**Biochemist:** How does a binder cover a greasy patch while satisfying the charges around it? That is the problem at this site on ribosomal RNA large subunit methyltransferase H, from a Pseudomonadota bacterium.

The target: MKISILSPWKQAADIREREEDYLKRLRRYASVTLEEIKGAKGEEKEAVRKEGEFLLAKFRRGSYIVALTESGKNYDSRQFSQWLEGMGINGRSDITFVIGGAAGLSRDLLEKADGRLSLSAMTFPHQMARLVLVEQIYRAFTLIKGEPYHK

The starting 69-residue minibinder: SREARVLTEDQFVDTMARLLVEQGEDADKKRRFLRAVFALWKASGGKMTVGNMKNVGPVFLTEPNRRKL

Folding the sequences together gives this model.
Amino acid sequence: MKISILSPWKQAADIREREEDYLKRLRRYASVTLEEIKGAKGEEKEAVRKEGEFLLAKFRRGSYIVALTESGKNYDSRQFSQWLEGMGINGRSDITFVIGGAAGLSRDLLEKADGRLSLSAMTFPHQMARLVLVEQIYRAFTLIKGEPYHK
Amino acid sequence: SREARVLTEDQFVDTMARLLVEQGEDADKKRRFLRAVFALWKASGGKMTVGNMKNVGPVFLTEPNRRKL
């Protein structure tokens, strides 16, 4: 399984280090990468629209695109692990998660995404959402493989 | 409520760092990480509440330390 996590913003170095610890543990389960594109400059709505164009151009053909948004489907950890396992069983072995900045994702990107996910009923700062997503993916694989972590 | 109580940076960092040290992590490196986490809430215009700490704490902690939050 190949998983990419795209964001049009750069993570703080001390937080990125924690994300990398999870990525190292994930290597045994899947190919998981964090990809940061540079944000567009200018007025907020125009910058968000340009970021959406850059993100759309970066998607691999045939990747299942999941946008993280507050209106997305909210899973608990067991539901998320079942969803992820089902994706693999159904031949969707290439998944791309997209996390927007503080202003969110463009309308065009949201309309073209194959799914929408919410990590929590509470709003996190968007930089925390990526760390949480990486941890939830690791937790999901431990549940799928029956390995100790989730309890 | 207790979960709406707002933590200062030092209160958040000291609480979380103590738990991380109990699970064998390097306290100085983790304090920089915890300050970076607190800074995200501050920059977003939000506050680090006891509830927010309990929601993000599991990302950093293993059992049994998650239960001490």

Structural biologist: Binder helices 2 and 3 cover the target's Ile15, Phe124, Pro125 and Met128, bordered by its Asp14, Glu17 and Arg18. Every structure and outcome here is computed, with nothing measured.

Biochemist: The first round is V6P+E25D+V59I. Binder Val6 has no steady contact, Glu25 pairs with target Arg18, and Val59 meets target Tyr22, Val132 and Glu135. Does the fit improve?

Structural biologist: No, predicted binding worsens. The binder shifts, and none of the new residues holds a contact. The shorter aspartate may fall short of Arg18, though the substitutions cannot be separated.

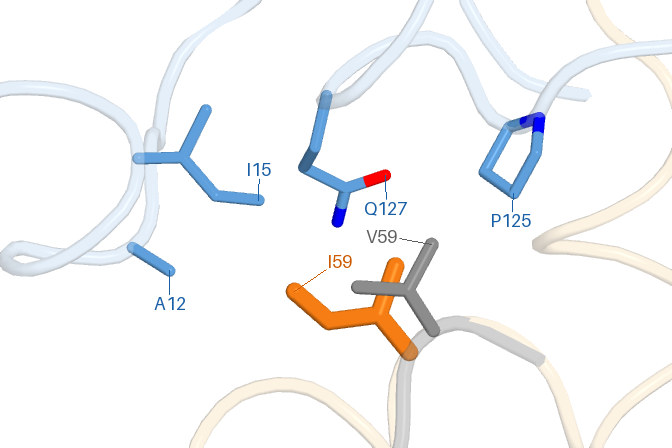
V59I with the old binder overlaid on the new pose, showing the old side chain in gray, the new in orange, and target Ala12, Ile15, Pro125 and Gln127 in blue. The close-ups each come from a single predicted structure, whose polar contacts are dashed; the text follows the consensus of the predictions, so the two can differ.

Biochemist: Should we expect improvement from L20M+G57A? Neither original residue steadily touches the target.

Structural biologist: Yes, improvement is expected, and this becomes the working design. Met20 grazes target Arg18, while Ala57 contacts nothing. Binder Glu22 gains a salt bridge to Arg18, and the binder's Pro58 backbone hydrogen-bonds to target Arg139, suggesting an indirect benefit.

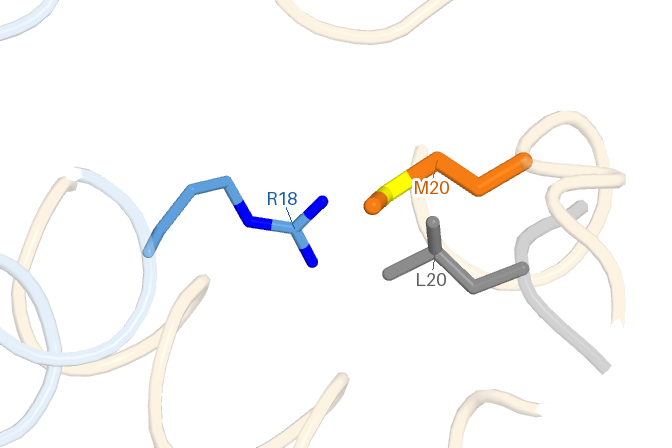
L20M beside target Arg18.

Biochemist: How would you classify E25D+N52Y+V59S? Glu25 pairs with target Arg18, Asn52 brushes target Met122, and Val59 lies against target Leu131, Val132 and Glu135.

Structural biologist: Strongly affinity-reducing, by prediction. Tyr52 covers target Met122 and Phe124, but Asp25 loses the salt bridge. Ser59 keeps a backbone hydrogen bond to target Tyr22 while leaving Leu131 and Val132. Those losses probably outweigh the gain.

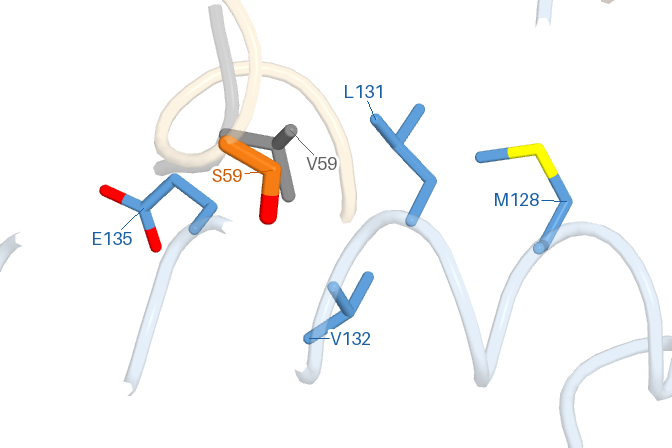
V59S with target Met128, Leu131, Val132 and Glu135.

Biochemist: Good or bad for binding: E25Y+S44F? Glu25 has that same salt bridge, and Ser44 rests on target Pro125.

Structural biologist: Very bad, the prediction says. No reliable pose emerges, so contacts cannot explain it. Lost charge and added bulk are both plausible causes.

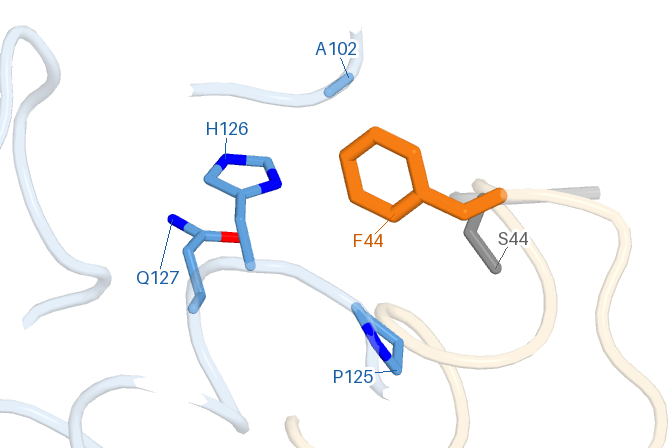
S44F with target Pro125, His126 and Gln127.

Biochemist: Does E22D+L40F hold on as well? Binder Glu22 pairs with target Arg18 and Arg25, while Leu40 nestles among target Ile15, Pro125, Gln127 and Met128.

Structural biologist: No, it is predicted to hold far less well. Its placement is uncertain, but a rigid ring may not fit where leucine does.

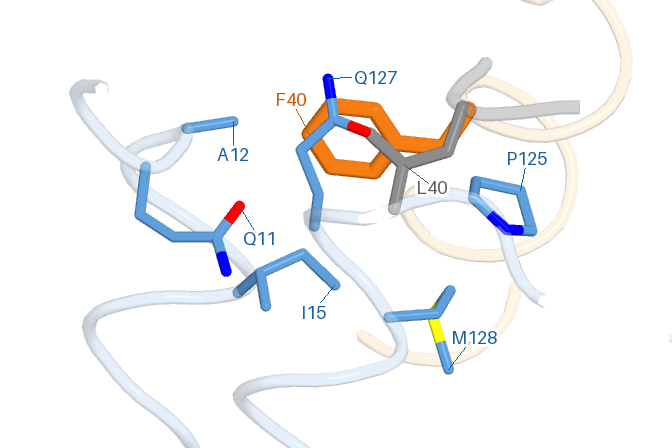
L40F among target Ile15, Pro125, Gln127 and Met128.

Biochemist: Does S44F+F60I improve complementarity? Ser44 touches target Pro125, and Phe60 lies on target Met128 and Leu131.

Structural biologist: No, modelled binding worsens. Phe44 still meets Pro125, but Ile60 has no steady partner. Binder Glu22 and Val37 also lose target Arg18 and Ile15, respectively, so the disturbance may spread across the interface.

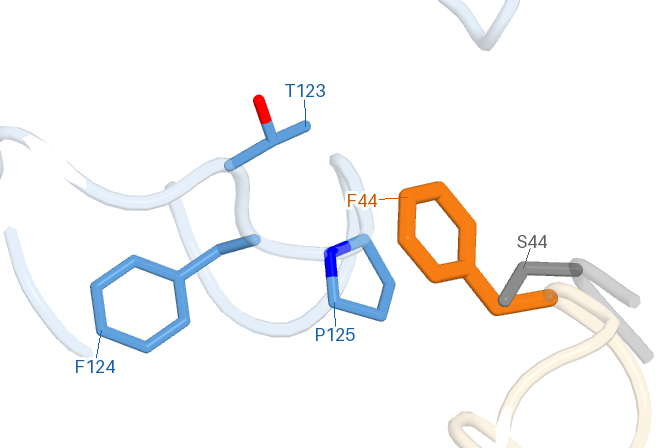
S44F near target Thr123, Phe124 and Pro125.

Biochemist: Would V59I+R66D help? Val59 sits against target Leu131, Val132 and Glu135. Arg66 hydrogen-bonds to the target's Lys151 backbone, near its like-charged Arg139.

Structural biologist: No, expect no meaningful change, and the working design stays. In a shifted pose, Ile59 meets target Phe124 and Val132, while Asp66 pairs with target Arg78 but approaches target Asp76. One repulsion may simply replace another.

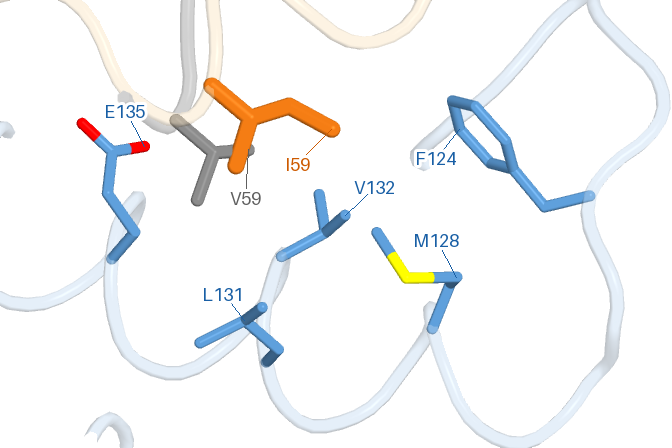
V59I with target Phe124, Leu131, Val132 and Glu135.

Biochemist: Classify K30S, in helix 2, where Lys30 has no steady target partner.

Structural biologist: Predicted to be affinity-enhancing, and carried forward. Ser30 has no partner either, and some contacts disappear, including binder Glu22's bridge to target Arg18, so contacts do not explain the gain. Lys30 lies near Arg18 in the starting design, so removing its charge might ease repulsion.

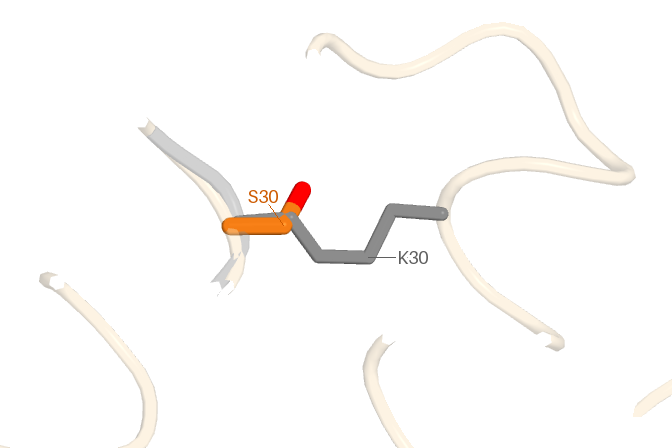
K30S, with no target residue close enough to draw.

Biochemist: Is A36Q+V37A+L40R good or bad? All three original residues touch target Ile15, with Val37 and Leu40 also against target Met128.

Structural biologist: Very bad for predicted binding. Gln36 only skims target Asp14, and Ala37 scarcely reaches Met128. Arg40 keeps Ile15 and pairs with Asp14, but binder Arg32 loses its own bridge there. Exchanging salt bridges probably cannot repay the thinner hydrophobic cover.

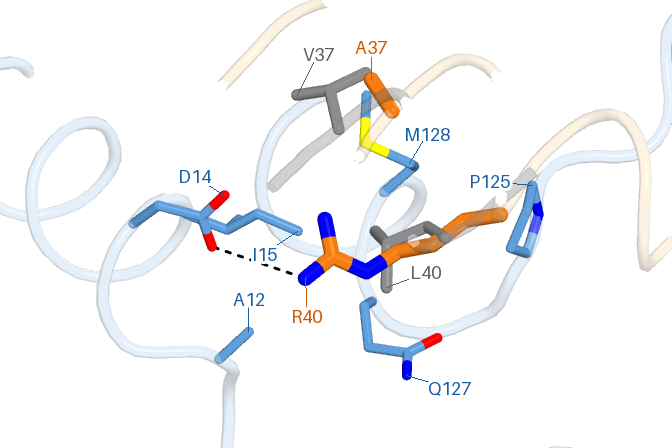
L40R and V37A with target Asp14, Ile15, Pro125 and Met128.

Biochemist: Does L40H+V56M+F60D keep its grip? Leu40 sits by target Ile15 and Met128, Val56 touches target Phe124, and Phe60 now only brushes target Arg18.

Structural biologist: No, the predicted grip is far weaker, with no dependable pose. My inference is that polar groups are costly to bury against this greasy surface.

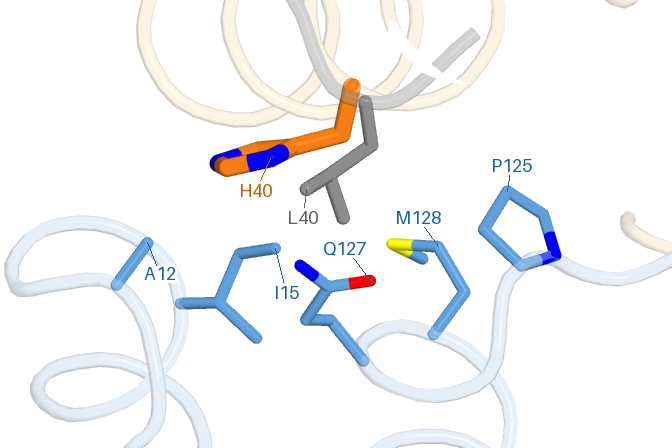
L40H among target Ile15, Pro125, Gln127 and Met128.

Biochemist: Does V37I+A43G+V59F improve the fit? Val37 touches target Ile15 and Met128, Ala43 has no steady contact, and Val59 meets target Tyr22, Leu131, Val132 and Glu135.

Structural biologist: Yes, computed binding improves, making this the working design. Ile37 keeps Ile15, Gly43 contacts nothing, and Phe59 spans target Phe124, Val132 and Gln136. Binder Val56 and Phe60 regain Met128 and Leu131, respectively. The ring may fill this surface better, but no substitution earns sole credit.

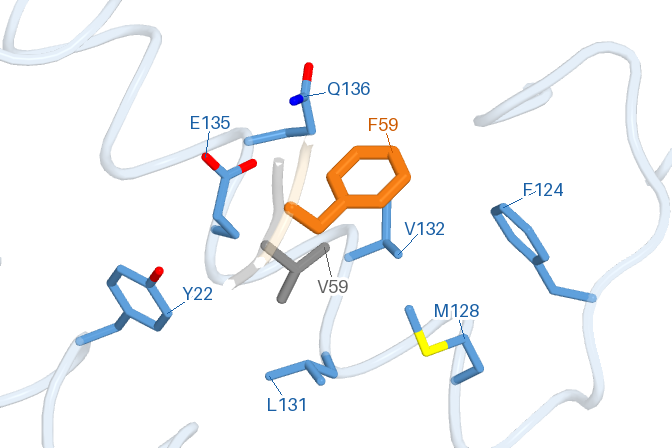
V59F with target Tyr22, Phe124, Val132 and Gln136.

Biochemist: Should we expect improvement from I37F alone? Ile37 rests on target Ile15.

Structural biologist: No, expect a decline. Phe37 trades Ile15 for target Met128. Binder Leu40 and Trp41 both lose target Pro125, and Trp41 also loses Met128, suggesting that the ring crowds its neighbours.

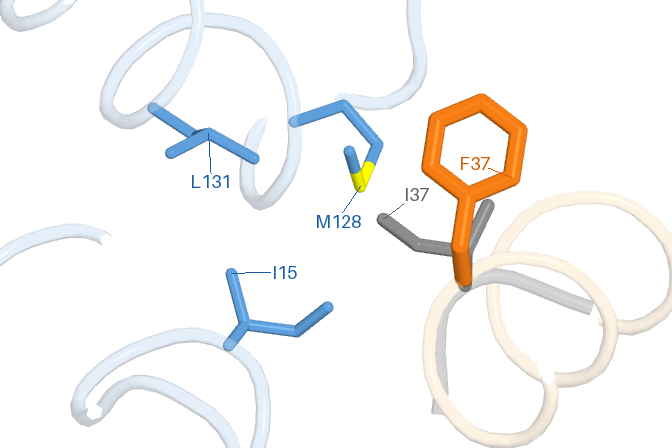
I37F with target Ile15, Met128 and Leu131.

Biochemist: How does I37W+F59R+F60D classify? Ile37 touches target Ile15, while the phenylalanines cover target Phe124, Met128, Leu131, Val132 and Gln136.

Structural biologist: Strongly affinity-reducing in the model. The binder shifts, with Trp37 on Met128 and Leu131, Arg59 near target Arg139, and Asp60 grazing target His150. Charge repulsion and lost hydrophobic cover probably both contribute.

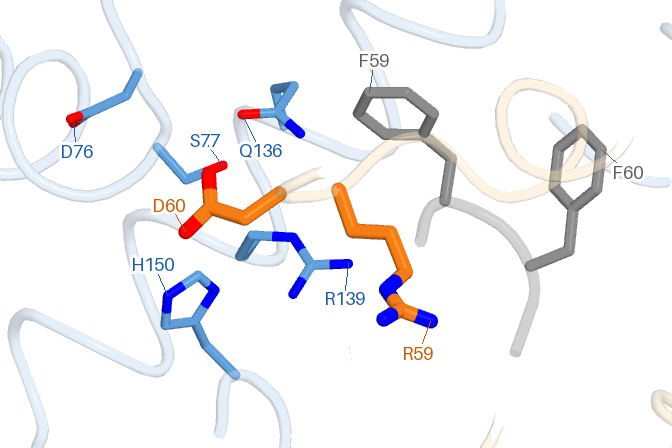
F59R and F60D with the old binder overlaid on the new pose, near target Gln136, Arg139 and His150.

Biochemist: Good or bad: K29I+R32K+E63M? Lys29 pairs with target Glu17 and Asp21, Arg32 with target Asp14 and Glu17, and Glu63 brushes target Lys151.

Structural biologist: Bad, by prediction. Ile29 skims Glu17, Lys32 rests on Asp14 without pairing, and Met63 still brushes Lys151. The vanished salt bridges are the likely cost.

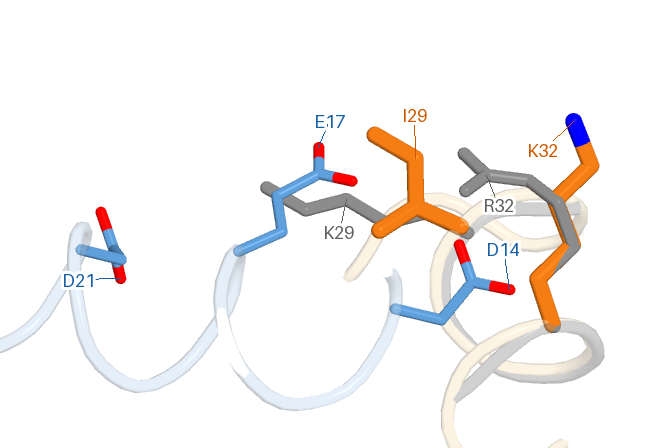
R32K and K29I with target Asp14, Glu17 and Asp21.

Biochemist: Does N55S+F60K+E63D hold as well? Asn55 touches target Met122, Phe60 covers target Met128 and Leu131, and Glu63 grazes target Lys151.

Structural biologist: No, its modelled hold is far weaker. It docks differently, with Ser55 hydrogen-bonding to target Asp14 and touching target Ile15, while Lys60 and Asp63 lack steady partners. A charge at 60 may disfavor the original arrangement.

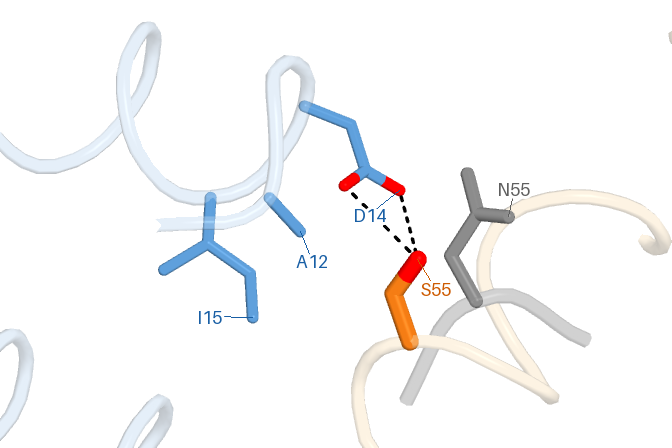
N55S with the old binder overlaid on the new pose, near target Ala12, Asp14 and Ile15.

Biochemist: Does F60M improve complementarity, replacing that ring on target Met128 and Leu131?

Structural biologist: No, predicted binding is about unchanged, and Phe60 stays. Met60 merely brushes target Arg18, so the ring's packing seems dispensable.

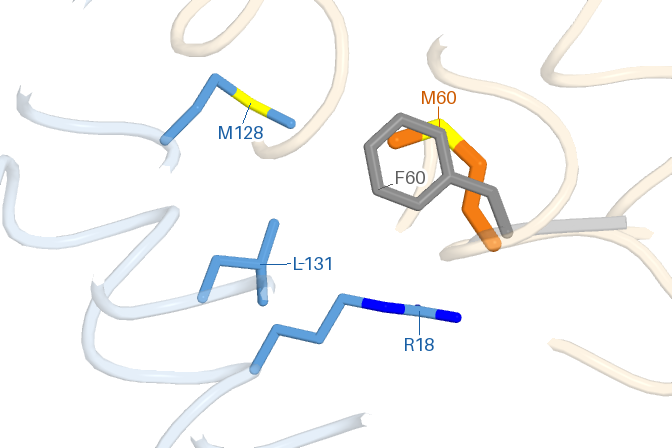
F60M with target Arg18, Met128 and Leu131.

Biochemist: Which design is best overall?

Structural biologist: The one carrying L20M+K30S+V37I+A43G+G57A+V59F, predicted to bind far better than the start, with a confidently modelled interface.

Its sequence: SREARVLTEDQFVDTMARLMVEQGEDADKSRRFLRAIFALWKGSGGKMTVGNMKNVAPFFLTEPNRRKL

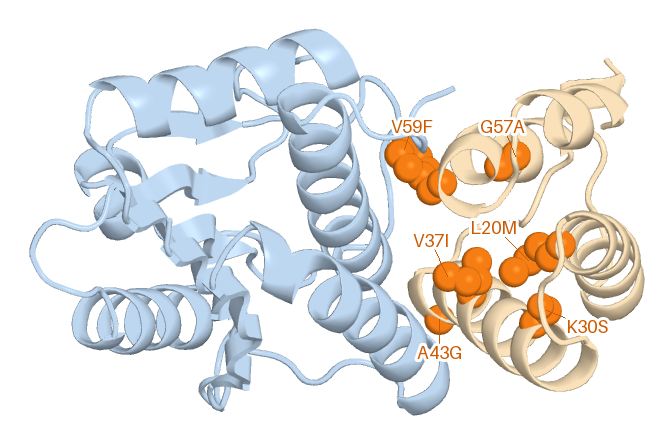
The final complex, with the target pale blue, the binder pale orange, and side chains that differ from the start as orange spheres.

Biochemist: What does this target want from a binder?

Structural biologist: The predictions favor a hydrophobic centre with matched charges around it. On binder helix 2, Phe33, Ala36, a valine or isoleucine at 37, Leu40 and Trp41 cover the patch around target Ile15 and Met128. On helix 3, Val56 and Phe59 reach target Phe124, while position 60 accepts phenylalanine or methionine. At the rim, binder Glu25 faces target Arg18, binder Lys29 and Arg32 meet the target's acidic residues, and serine beats lysine at 30.

They disfavor aromatic bulk at binder position 37. Judging only from combined substitutions, they also disfavor replacing Leu40, putting charges at 59 or 60, and giving up the salt bridges at 25, 29 and 32.